# Side-chain chemistry at an antibody interface with a DUF2283 protein

The target was a bacterial DUF2283 domain-containing protein, possibly represented here by a single domain.

Target sequence: MKKPKVSFRPYGGSGPLSIHWYDAFGDAEEAVRGEGVCWYSPRGEILAVEFDDVDFSSDDQTLELKDGSIVHIKVKEGRVHTDLRQPSVDTAKERRAR

The binder was an antibody Fv, with a heavy chain (HC) and a light chain (LC), each numbered sequentially.

Starting design: VH: QVQLVQSGAEVKKPGASVKVSCKASGYDLDNVKIHWVRQAPGQRLEWMGWIGLDTSSKRYSQKFQDRVTITRDTSTTTAYMELSSLRSEDTAVYYCALTDRGRRNRALDIWGQGTMVTVSS VL: DIVMTQSPDSLAVSLGERATINCKSSQSLYYPQYGKNYLAWYQQKPGQPPNLLIYWASTRASGVPDRFSGSGSGTDFTLTISSLQAEDVAVYYCHQYLASPRTFGGGTKVEIK

Predicted complex (target, then binder):
């Protein structure tokens, strides 16, 4: 995965926050758990996610995606930290089968 | 198709609390957010907060956070809004509404019929 | 909070004529990463809940007649009713859903002249 770009509009105290590993367009799919959406490639690869309503001063949110991937953000002292945890090597074969 | 049906009108005295229910029914209710919006007579709409029906995630408007409690019952797909320490200026129609599933618009697409809450001495 | 300001407060339009309602936000509603303006228009008739007309500033909601259109970007938005019908008498609200708290305009009452 590429190092992601984190984007949000800094006006107001809260709003949507996007994470892009790749350029994404079109319709997104809702996360299985959590408050956000994910864009997928035609092959099912994760392109980008967007968290619905993030507090830009302090927040801690997680999305669970349909392939079992977990996206986590933590906002602390105005800084945004992101983590993407994907399933193990064996899941690459399962993703292709899906 | 999704429908939101709210509980009936309430008359309350100042200092009391009111709890309004909003039952969601229809297909694909996973990841539904129920928003609460009120409208005093002749006034603009005022957003109060939301709750995720399947996640229990919630947000409150800072204006109401000291007095409002938003809850849900997943077994009945019902959201509740309780407003405490009622004042005469809380007299309003209280609406529940939801955002479109699938993120096509994120706007408040489906609305309940409204619940009139009257606060008078 | 993002303040939403509508003009005019009321307007009277002859049947079949054009009605134009303006909405201005105190901050930009355009989110470049998504390429959308987070603005909606609602119609509300007496005793009824609001009805969604337009979302993302210019996209007509399902079942909304073609005479309703939205335009604008950033901080300035317009709802146009191209040929006013009797059933269009209502109060119209703009609404931003970019930032919490989500906020509404003061409304524009449309009447038949």
């Amino acid at each position: 995965m590429k190092k992601p770009k984190v984007s949000f509009r800094p006006y107001g105290g809260s709003g949507p926050l996007s994470i892009h590993w790749y350029d994404a367009f079109g319709d997104a799919e809702e996360a299985v758990r959590g408050e956000g959406v994910c864009w997928y490639s035609p092959r099912g690869e994760i392109l980008a996610v967007e968290f619905d309503d993030v507090d830009f001063s302090s927040d801690d949110q997680t999305l669970e995606l349909k392939d079992g991937s977990i996206v986590h953000i933590k906002v602390k002292e105005g800084r945004v930290h992101t983590d993407l945890r994907q399933p193990s090597v064996d899941t690459a074969k399962e993703r292709r089968a899906r | 198709q999704v429908q939101l049906v709210q509980s009936g009108a309430e008359v309350k005295k100042p200092g009391a609390s009111v709890k309004v229910s909003c039952k969601a029914s229809g297909y694909d209710l996973d990841n539904v957010k129920i928003h609460w919006v009120r409208q005093a007579p002749g006034q603009r709409l005022e957003w109060m907060g939301w709750i995720g029906l399947d996640t229990s995630s919630k947000r409150y408007s800072q204006k109401f956070q000291d007095r409002v409690t938003i809850t849900r019952d997943t077994s009945t797909t019902t959201a509740y809004m309780e407003l405490s320490s009622l004042r005469s200026e809380d007299t309003a129609v209280y609406y529940c509404a939801l955002t479109d599933r699938g993120r096509r618009n994120r706007a408040l697409d489906i609305w309940g019929q409204g619940t009139m809450v009257t606060v008078s001495s | 909070d993002i303040v939403m300001t509508q003009s005019p407060d009321s307007l009277a339009v002859s049947l079949g004529e054009r009605a134009t309602i303006n909405c201005k936000s105190s901050q930009s509603l355009y989110y470049p990463q998504y390429g959308k303006n987070y603005l909606a228009w609602y119609q509300q008739k007496p005793g009824q809940p609001p009805n969604l007309l337009i979302y993302w500033a210019s996209t007509r909601a399902s079942g909304v007649p073609d005479r309703f259109s939205g335009s604008g970007s950033g901080t300035d938005f317009t709802l146009t009713i191209s040929s006013l019908q009797a059933e269009d008498v209502a109060v119209y609200y703009c609404h931003q859903y970019l930032a919490s708290p989500r906020t509404f305009g003061g409304g524009t009452k449309v009447e038949i002249k």

The site spanned strands and loops. The HC faced a largely acidic surface that included target Glu35, Glu50, Asp52 and Asp53, while the LC lay mainly against target Ser7, Arg9, Tyr11, Pro16, Ser18, His20 and Trp39. Below, binder residues carry HC or LC, and unprefixed residues belong to the target.

All structures and binding effects came from computer modelling, not from measurement. Each design was built on and compared with the baseline, the best design up to that point.

## 1. HC position 101

With methionine in place of HC Arg101, predicted affinity was higher. The CDR-H3 arginine had only grazed target Glu30, and methionine made no consistent contact, so the contacts did not explain the gain. Shedding a poorly paired charge may have helped. This design became the baseline.

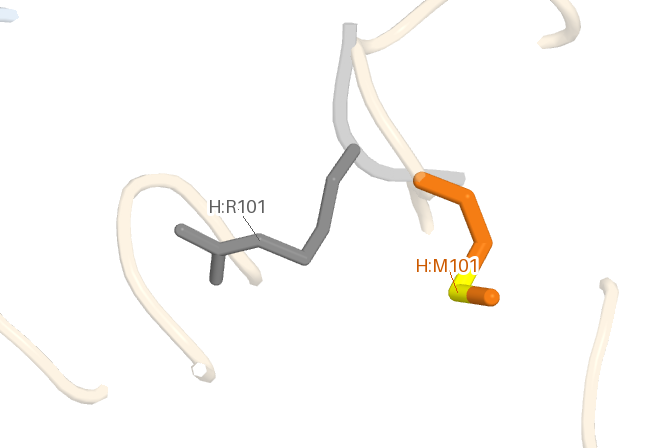
Methionine in place of HC Arg101, with the old side chain gray and the new orange; target residues, blue in other close-ups, are too distant to appear. Throughout, dashed lines are the polar contacts of just the one model drawn; the text goes by what most predictions agree on, which may be fewer bonds.

## 2. LC positions 31 and 100

Glycine in place of LC Tyr31, with aspartate in place of LC Ser100, was predicted to destabilize the complex greatly. The tyrosine had hydrogen-bonded to the target backbone at Ser7, Pro16 and Ser18, and the serine to Ser14. The variant could not be placed reliably. Glycine removed a whole ring and aspartate added charge near an acidic surface, so either could have been responsible.

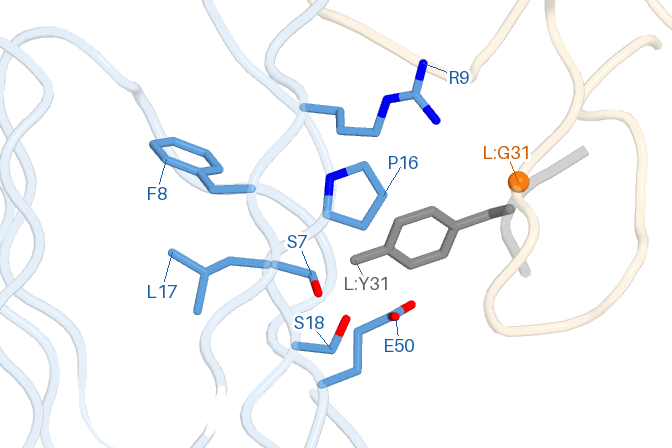
Glycine in place of LC Tyr31, with target Ser7, Arg9, Pro16 and Ser18.

## 3. HC position 100

Predicted affinity was far lower with asparagine in place of HC Asp100. The aspartate had sat near the like charge of target Glu30, so neutralizing it might have relieved repulsion, yet no dependable binding geometry emerged. The contacts left this unexplained.

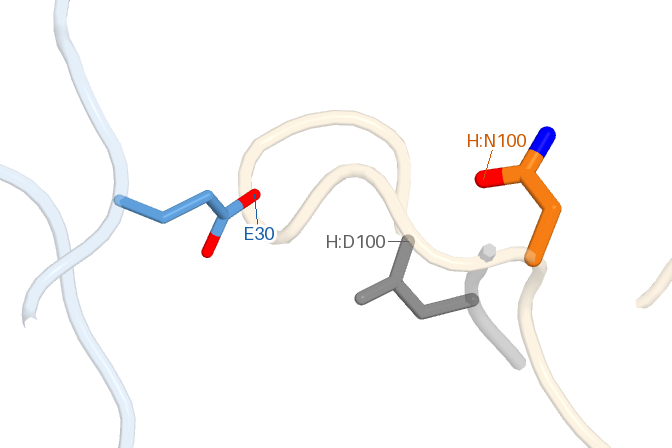
Asparagine in place of HC Asp100, overlaid on the earlier pose near target Glu30.

## 4. HC positions 50 and 59, LC position 100

Arginine in place of HC Trp50, tyrosine in place of HC Arg59 and leucine in place of LC Ser100 left predicted affinity essentially unchanged. HC Arg50 hydrogen-bonded to the backbone of target Asp53, a residue the tryptophan had also engaged. HC Tyr59 gave up the arginine's salt bridge to Asp59, while LC Leu100 kept a backbone bond to Ser14 and leaned against Asp53. HC Lys33 switched its salt bridge from Asp52 to Glu35. Gains and losses perhaps cancelled, and the baseline stood.

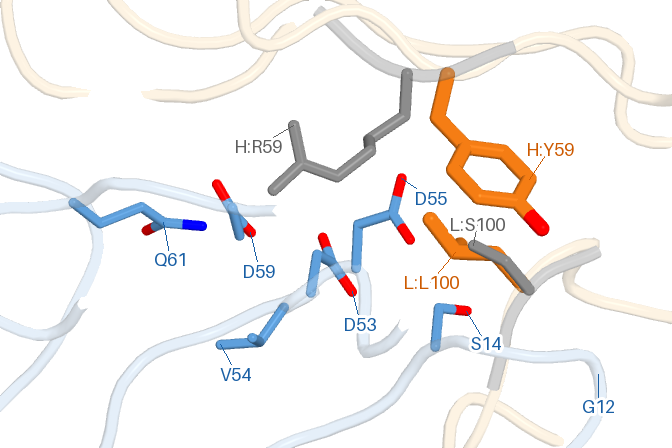
Leucine in place of LC Ser100 and tyrosine in place of HC Arg59, with target Ser14, Asp53 and Asp59.

## 5. HC position 55

Tyrosine in place of HC Thr55 was predicted to destabilize the complex severely. The CDR-H2 threonine had hydrogen-bonded to target Glu35, and the variant's position was uncertain. Tyrosine also carries a hydroxyl, but probably held it too far out to make the same bond.

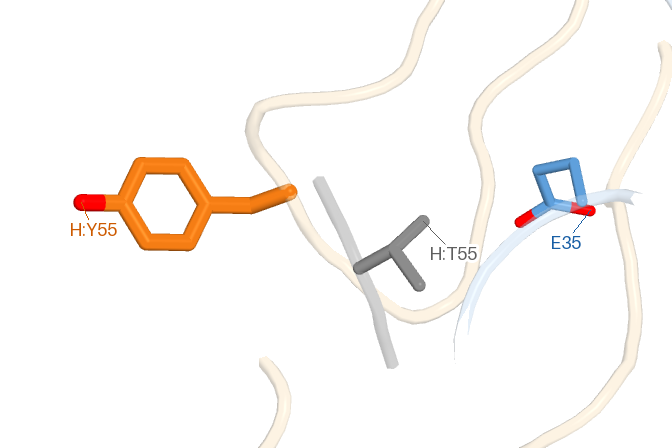
Tyrosine in place of HC Thr55, overlaid on the earlier pose beside target Glu35.

## 6. HC positions 55 and 59, LC position 38

Alanine in place of HC Thr55, glutamine in place of HC Arg59 and leucine in place of LC Tyr38 gave much lower predicted affinity. The original residues had respectively bonded to target Glu35, Asp59 and Glu50. No trustworthy pose remained. Each mutation removed a hydroxyl or positive charge facing a carboxylate, but their effects could not be separated.

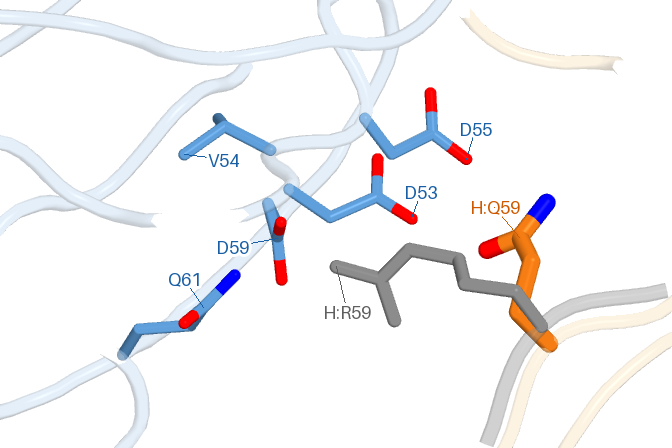
Glutamine in place of HC Arg59, overlaid on the earlier pose near target Asp53 and Asp59.

## 7. HC position 100

With glutamine in place of HC Asp100, predicted affinity was much lower. As with asparagine, removing the charge near target Glu30 left the binding geometry unresolved. The aspartate may have helped to shape the arginine-rich CDR-H3, though the target contacts could not show this.

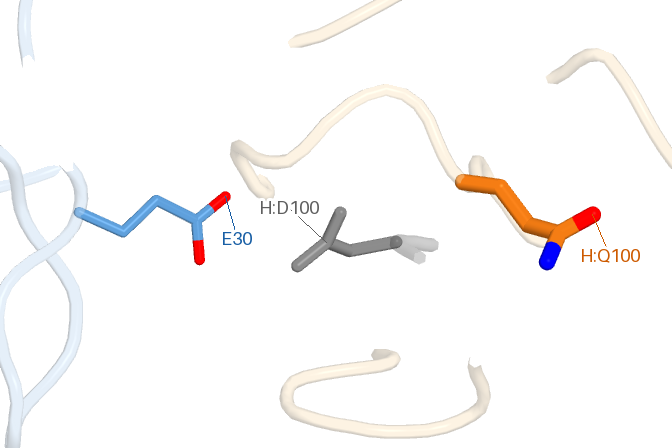
Glutamine in place of HC Asp100, near target Glu30.

## 8. LC positions 100 and 102

A design with tyrosine in place of LC Ser100 and histidine in place of LC Arg102 was predicted to destabilize the complex markedly. In CDR-L3, the serine had bonded to target Ser14 and the arginine had formed a salt bridge with Asp53. The variant found no convincing placement. Shorter and mostly neutral, histidine was a doubtful partner for aspartate, although tyrosine's bulk could also have mattered.

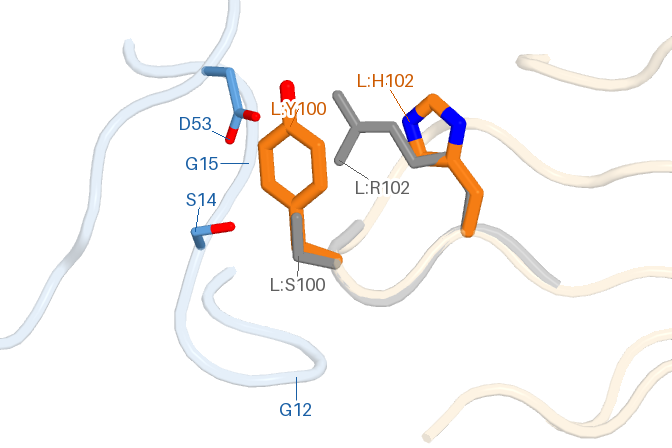
Tyrosine in place of LC Ser100 and histidine in place of LC Arg102, overlaid on the earlier pose near target Ser14 and Asp53.

## 9. LC position 30

Phenylalanine in place of LC Tyr30 made predicted affinity far lower. The tyrosine had bonded to target Arg9 through its own backbone, which phenylalanine shares, yet the variant could not be docked with confidence. The contacts did not reveal why the hydroxyl mattered.

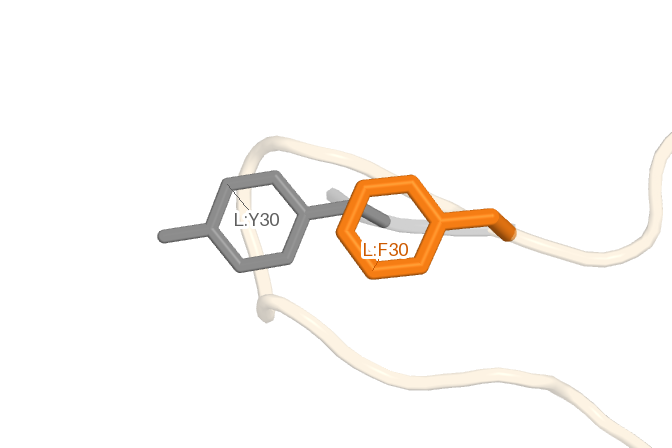
Phenylalanine in place of LC Tyr30, with no target residue near enough to draw.

## 10. HC position 103, LC position 33

Leucine in place of HC Arg103, together with phenylalanine in place of LC Gln33, was predicted to stabilize the complex. The arginine had merely brushed target Glu30, whereas leucine rested against Ala28 and Trp39. The glutamine had lain against Ser7 and Ser18, and phenylalanine met Ser18 and His20. Nonpolar contact with the target's rings plausibly helped, though neither mutation was tested alone. Both entered the baseline.

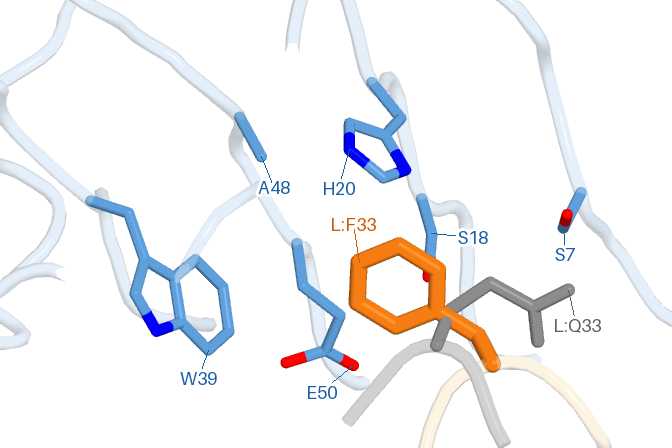
Phenylalanine in place of LC Gln33, with target Ser7, Ser18, His20 and Trp39.

## 11. HC position 57

Predicted affinity was higher with asparagine in place of HC Ser57. A faint contact with target Glu35 gave way to an equally faint one with Asp60, which hardly accounted for the gain. An amide can donate hydrogen bonds to such acidic neighbours. The mutation was carried forward.

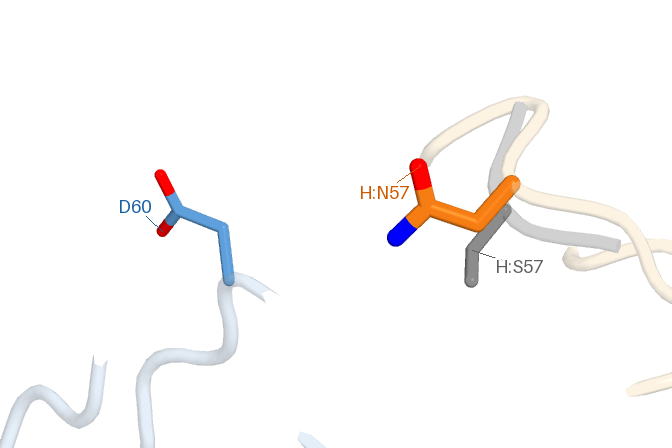
Asparagine in place of HC Ser57 near target Asp60, with the old binder overlaid on the new pose.

## 12. HC positions 32, 102 and 104

Isoleucine in place of HC Val32, arginine in place of HC Gly102 and proline in place of HC Arg104 together gave higher predicted affinity. HC position 32 had no lasting target contact before or after. The new arginine just reached target Glu30, while proline touched it less than the old arginine had. Elsewhere, HC Asp54 came to rest against Arg33. Replacing glycine and adding proline may have stiffened CDR-H3, but no single mutation could be credited. All three joined the baseline.

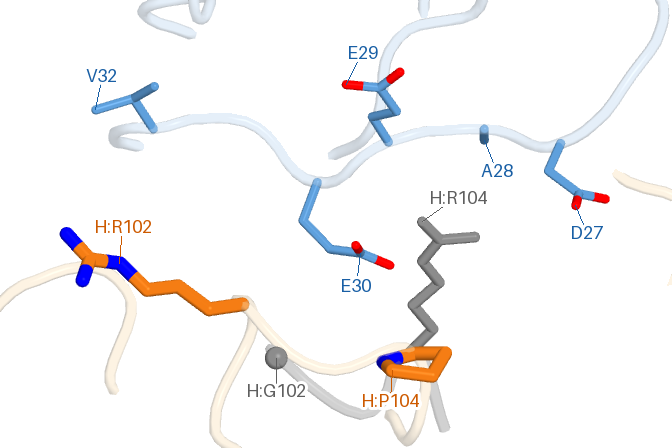
Proline in place of HC Arg104 and arginine in place of HC Gly102, with target Ala28, Glu30 and Val32.

## 13. LC positions 31, 33 and 100

Phenylalanine in place of LC Tyr31, tyrosine in place of LC Phe33 and tyrosine in place of LC Ser100 were predicted to destabilize the complex strongly. LC Phe31 still contacted target Ser7, Pro16 and Ser18 but could not hydrogen-bond to them. LC Tyr33 gained a bond to His20, and LC Tyr100 bonded to Asp52 where serine had bonded to Asp53. HC Asn31 also lost its bonds to the backbone of Val32 and Gly34. The new bonds apparently did not compensate.

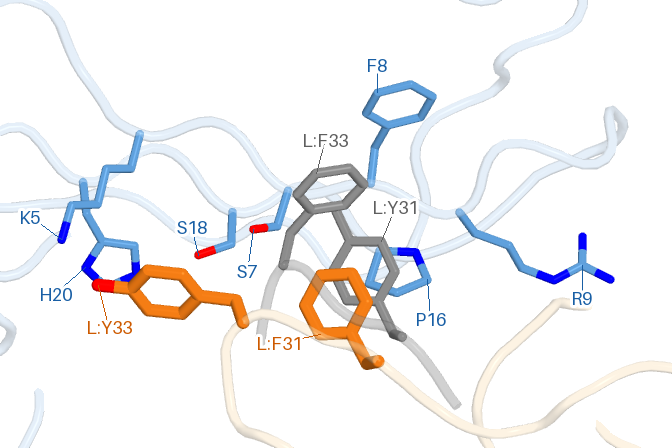
Phenylalanine in place of LC Tyr31 and tyrosine in place of LC Phe33, with the old binder overlaid on the new pose near target Ser7, Ser18 and His20.

## 14. HC position 57

With lysine in place of HC Asn57, predicted affinity was far lower. In the current baseline, the asparagine hydrogen-bonded to target Glu35. Lysine reached instead to Asp59, Asp60 and Gln61, forming a salt bridge with Asp59. Meanwhile HC Thr55 lost Glu35 and HC Asp54 lost Arg33, suggesting that the new bridge came at the cost of CDR-H2's wider grip.

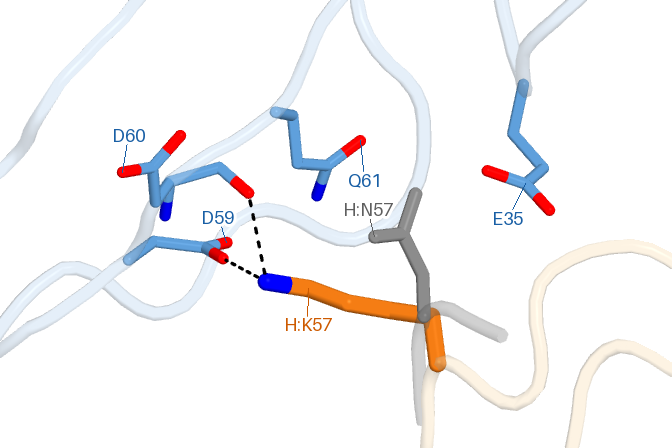
Lysine in place of HC Asn57, with target Glu35, Asp59, Asp60 and Gln61.

## 15. HC position 50, LC position 31

Tyrosine in place of HC Trp50, with phenylalanine in place of LC Tyr31, gave lower predicted affinity. HC Tyr50 kept the bond to target Asp53 but not tryptophan's contact with Glu35. LC Phe31 stayed against Arg9 and Pro16 without tyrosine's hydrogen bonds, and HC Arg106 lost its salt bridge to Glu50. The missing hydroxyl was a likely contributor, though not isolated here.

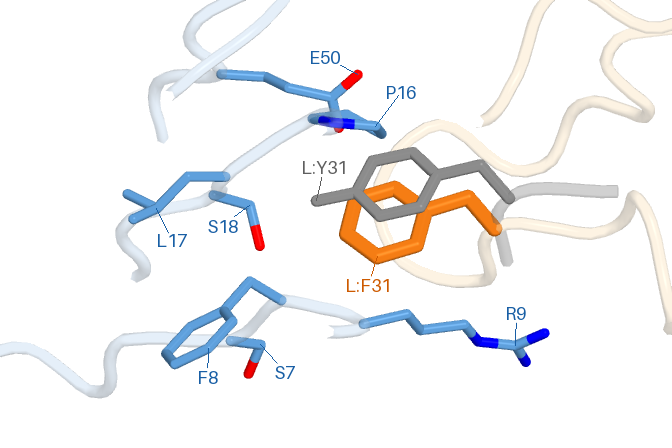
Phenylalanine in place of LC Tyr31, with target Phe8, Arg9, Pro16 and Glu50.

## 16. HC positions 102 and 103, LC position 98

Predicted affinity was much lower with phenylalanine in place of HC Arg102, proline in place of HC Leu103 and phenylalanine in place of LC Leu98. Both HC residues had only skimmed target Glu30 in this baseline, while LC Leu98 had nestled against Pro16. No reliable pose emerged. Consecutive prolines might have distorted CDR-H3, or the LC ring might have crowded Pro16.

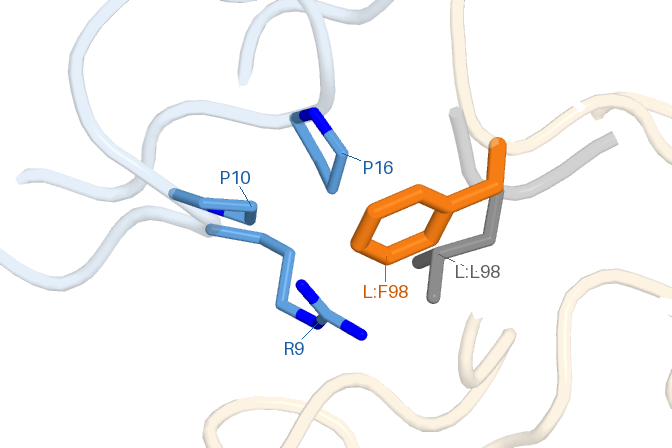
Phenylalanine in place of LC Leu98, with target Arg9, Pro10 and Pro16.

## 17. LC position 31

Threonine in place of LC Tyr31 was predicted to destabilize the complex substantially. Tyrosine had lain against target Arg9 and Pro16 and bonded to the surrounding backbone, whereas threonine held no persistent contact. HC Asn31 again lost its bonds to Val32 and Gly34. A hydroxyl seemed insufficient without the ring to position it.

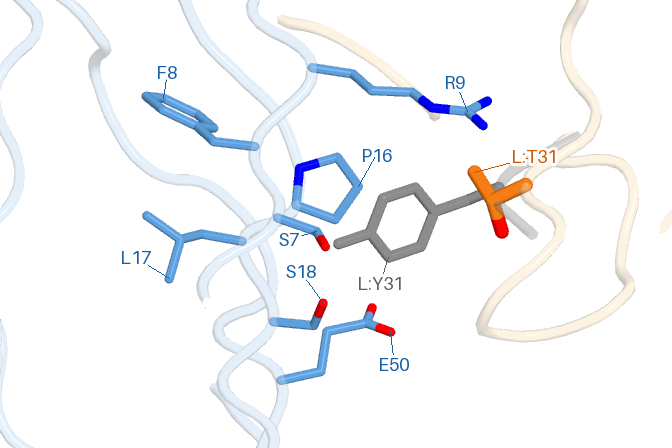
Threonine in place of LC Tyr31, with target Ser7, Arg9, Pro16 and Ser18.

## What this target wants from a binder

Design 12 was the best overall, with far higher predicted affinity than the start and a confidently modelled interface. It carried HC Ile32, Asn57, Met101, Arg102, Leu103 and Pro104, plus LC Phe33.

Final design: VH: QVQLVQSGAEVKKPGASVKVSCKASGYDLDNIKIHWVRQAPGQRLEWMGWIGLDTSNKRYSQKFQDRVTITRDTSTTTAYMELSSLRSEDTAVYYCALTDMRLPNRALDIWGQGTMVTVSS VL: DIVMTQSPDSLAVSLGERATINCKSSQSLYYPFYGKNYLAWYQQKPGQPPNLLIYWASTRASGVPDRFSGSGSGTDFTLTISSLQAEDVAVYYCHQYLASPRTFGGGTKVEIK

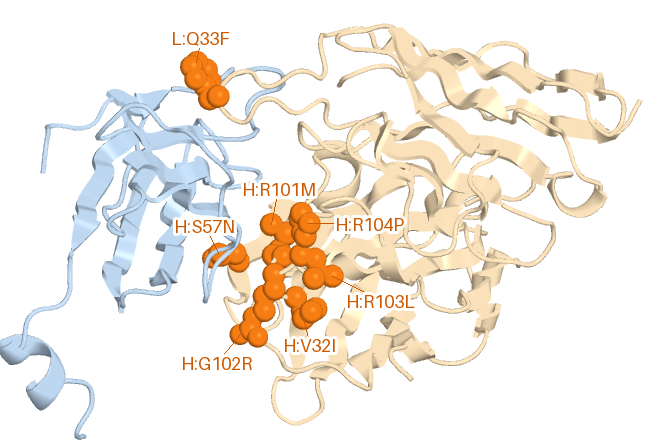
The final complex, with the target pale blue, the binder pale orange and the mutated side chains as orange spheres.

On the LC side, the predictions favored tyrosine at position 31, its ring against target Arg9 and Pro16 and its hydroxyl available to the target backbone. Every design that replaced it fared worse. LC Tyr34, Tyr38 and Leu98 added contact with Trp39 and Pro16.

Across the acidic surface, the predictions favored compact hydrogen-bond donors at HC 55 and 57, facing Glu35. HC Lys33, Arg59 and Arg106 and LC Arg102 supplied positive partners for Glu50, Asp52, Asp53 and Asp59. HC Asn31 and Asp54 held the loop around Arg33, and HC Trp50 lay against Glu35 and Asp53. Uncharged, nonpolar residues suited HC 101, where methionine ultimately touched Glu35 and Asp52, and possibly HC 103 and LC 33.

The predictions argued against tyrosine at HC 55, lysine at HC 57, amides at HC 100 and removal of the LC Tyr30 hydroxyl. Apparent repulsions and new salt bridges were poor guides unless the rest of the modelled interface was considered too.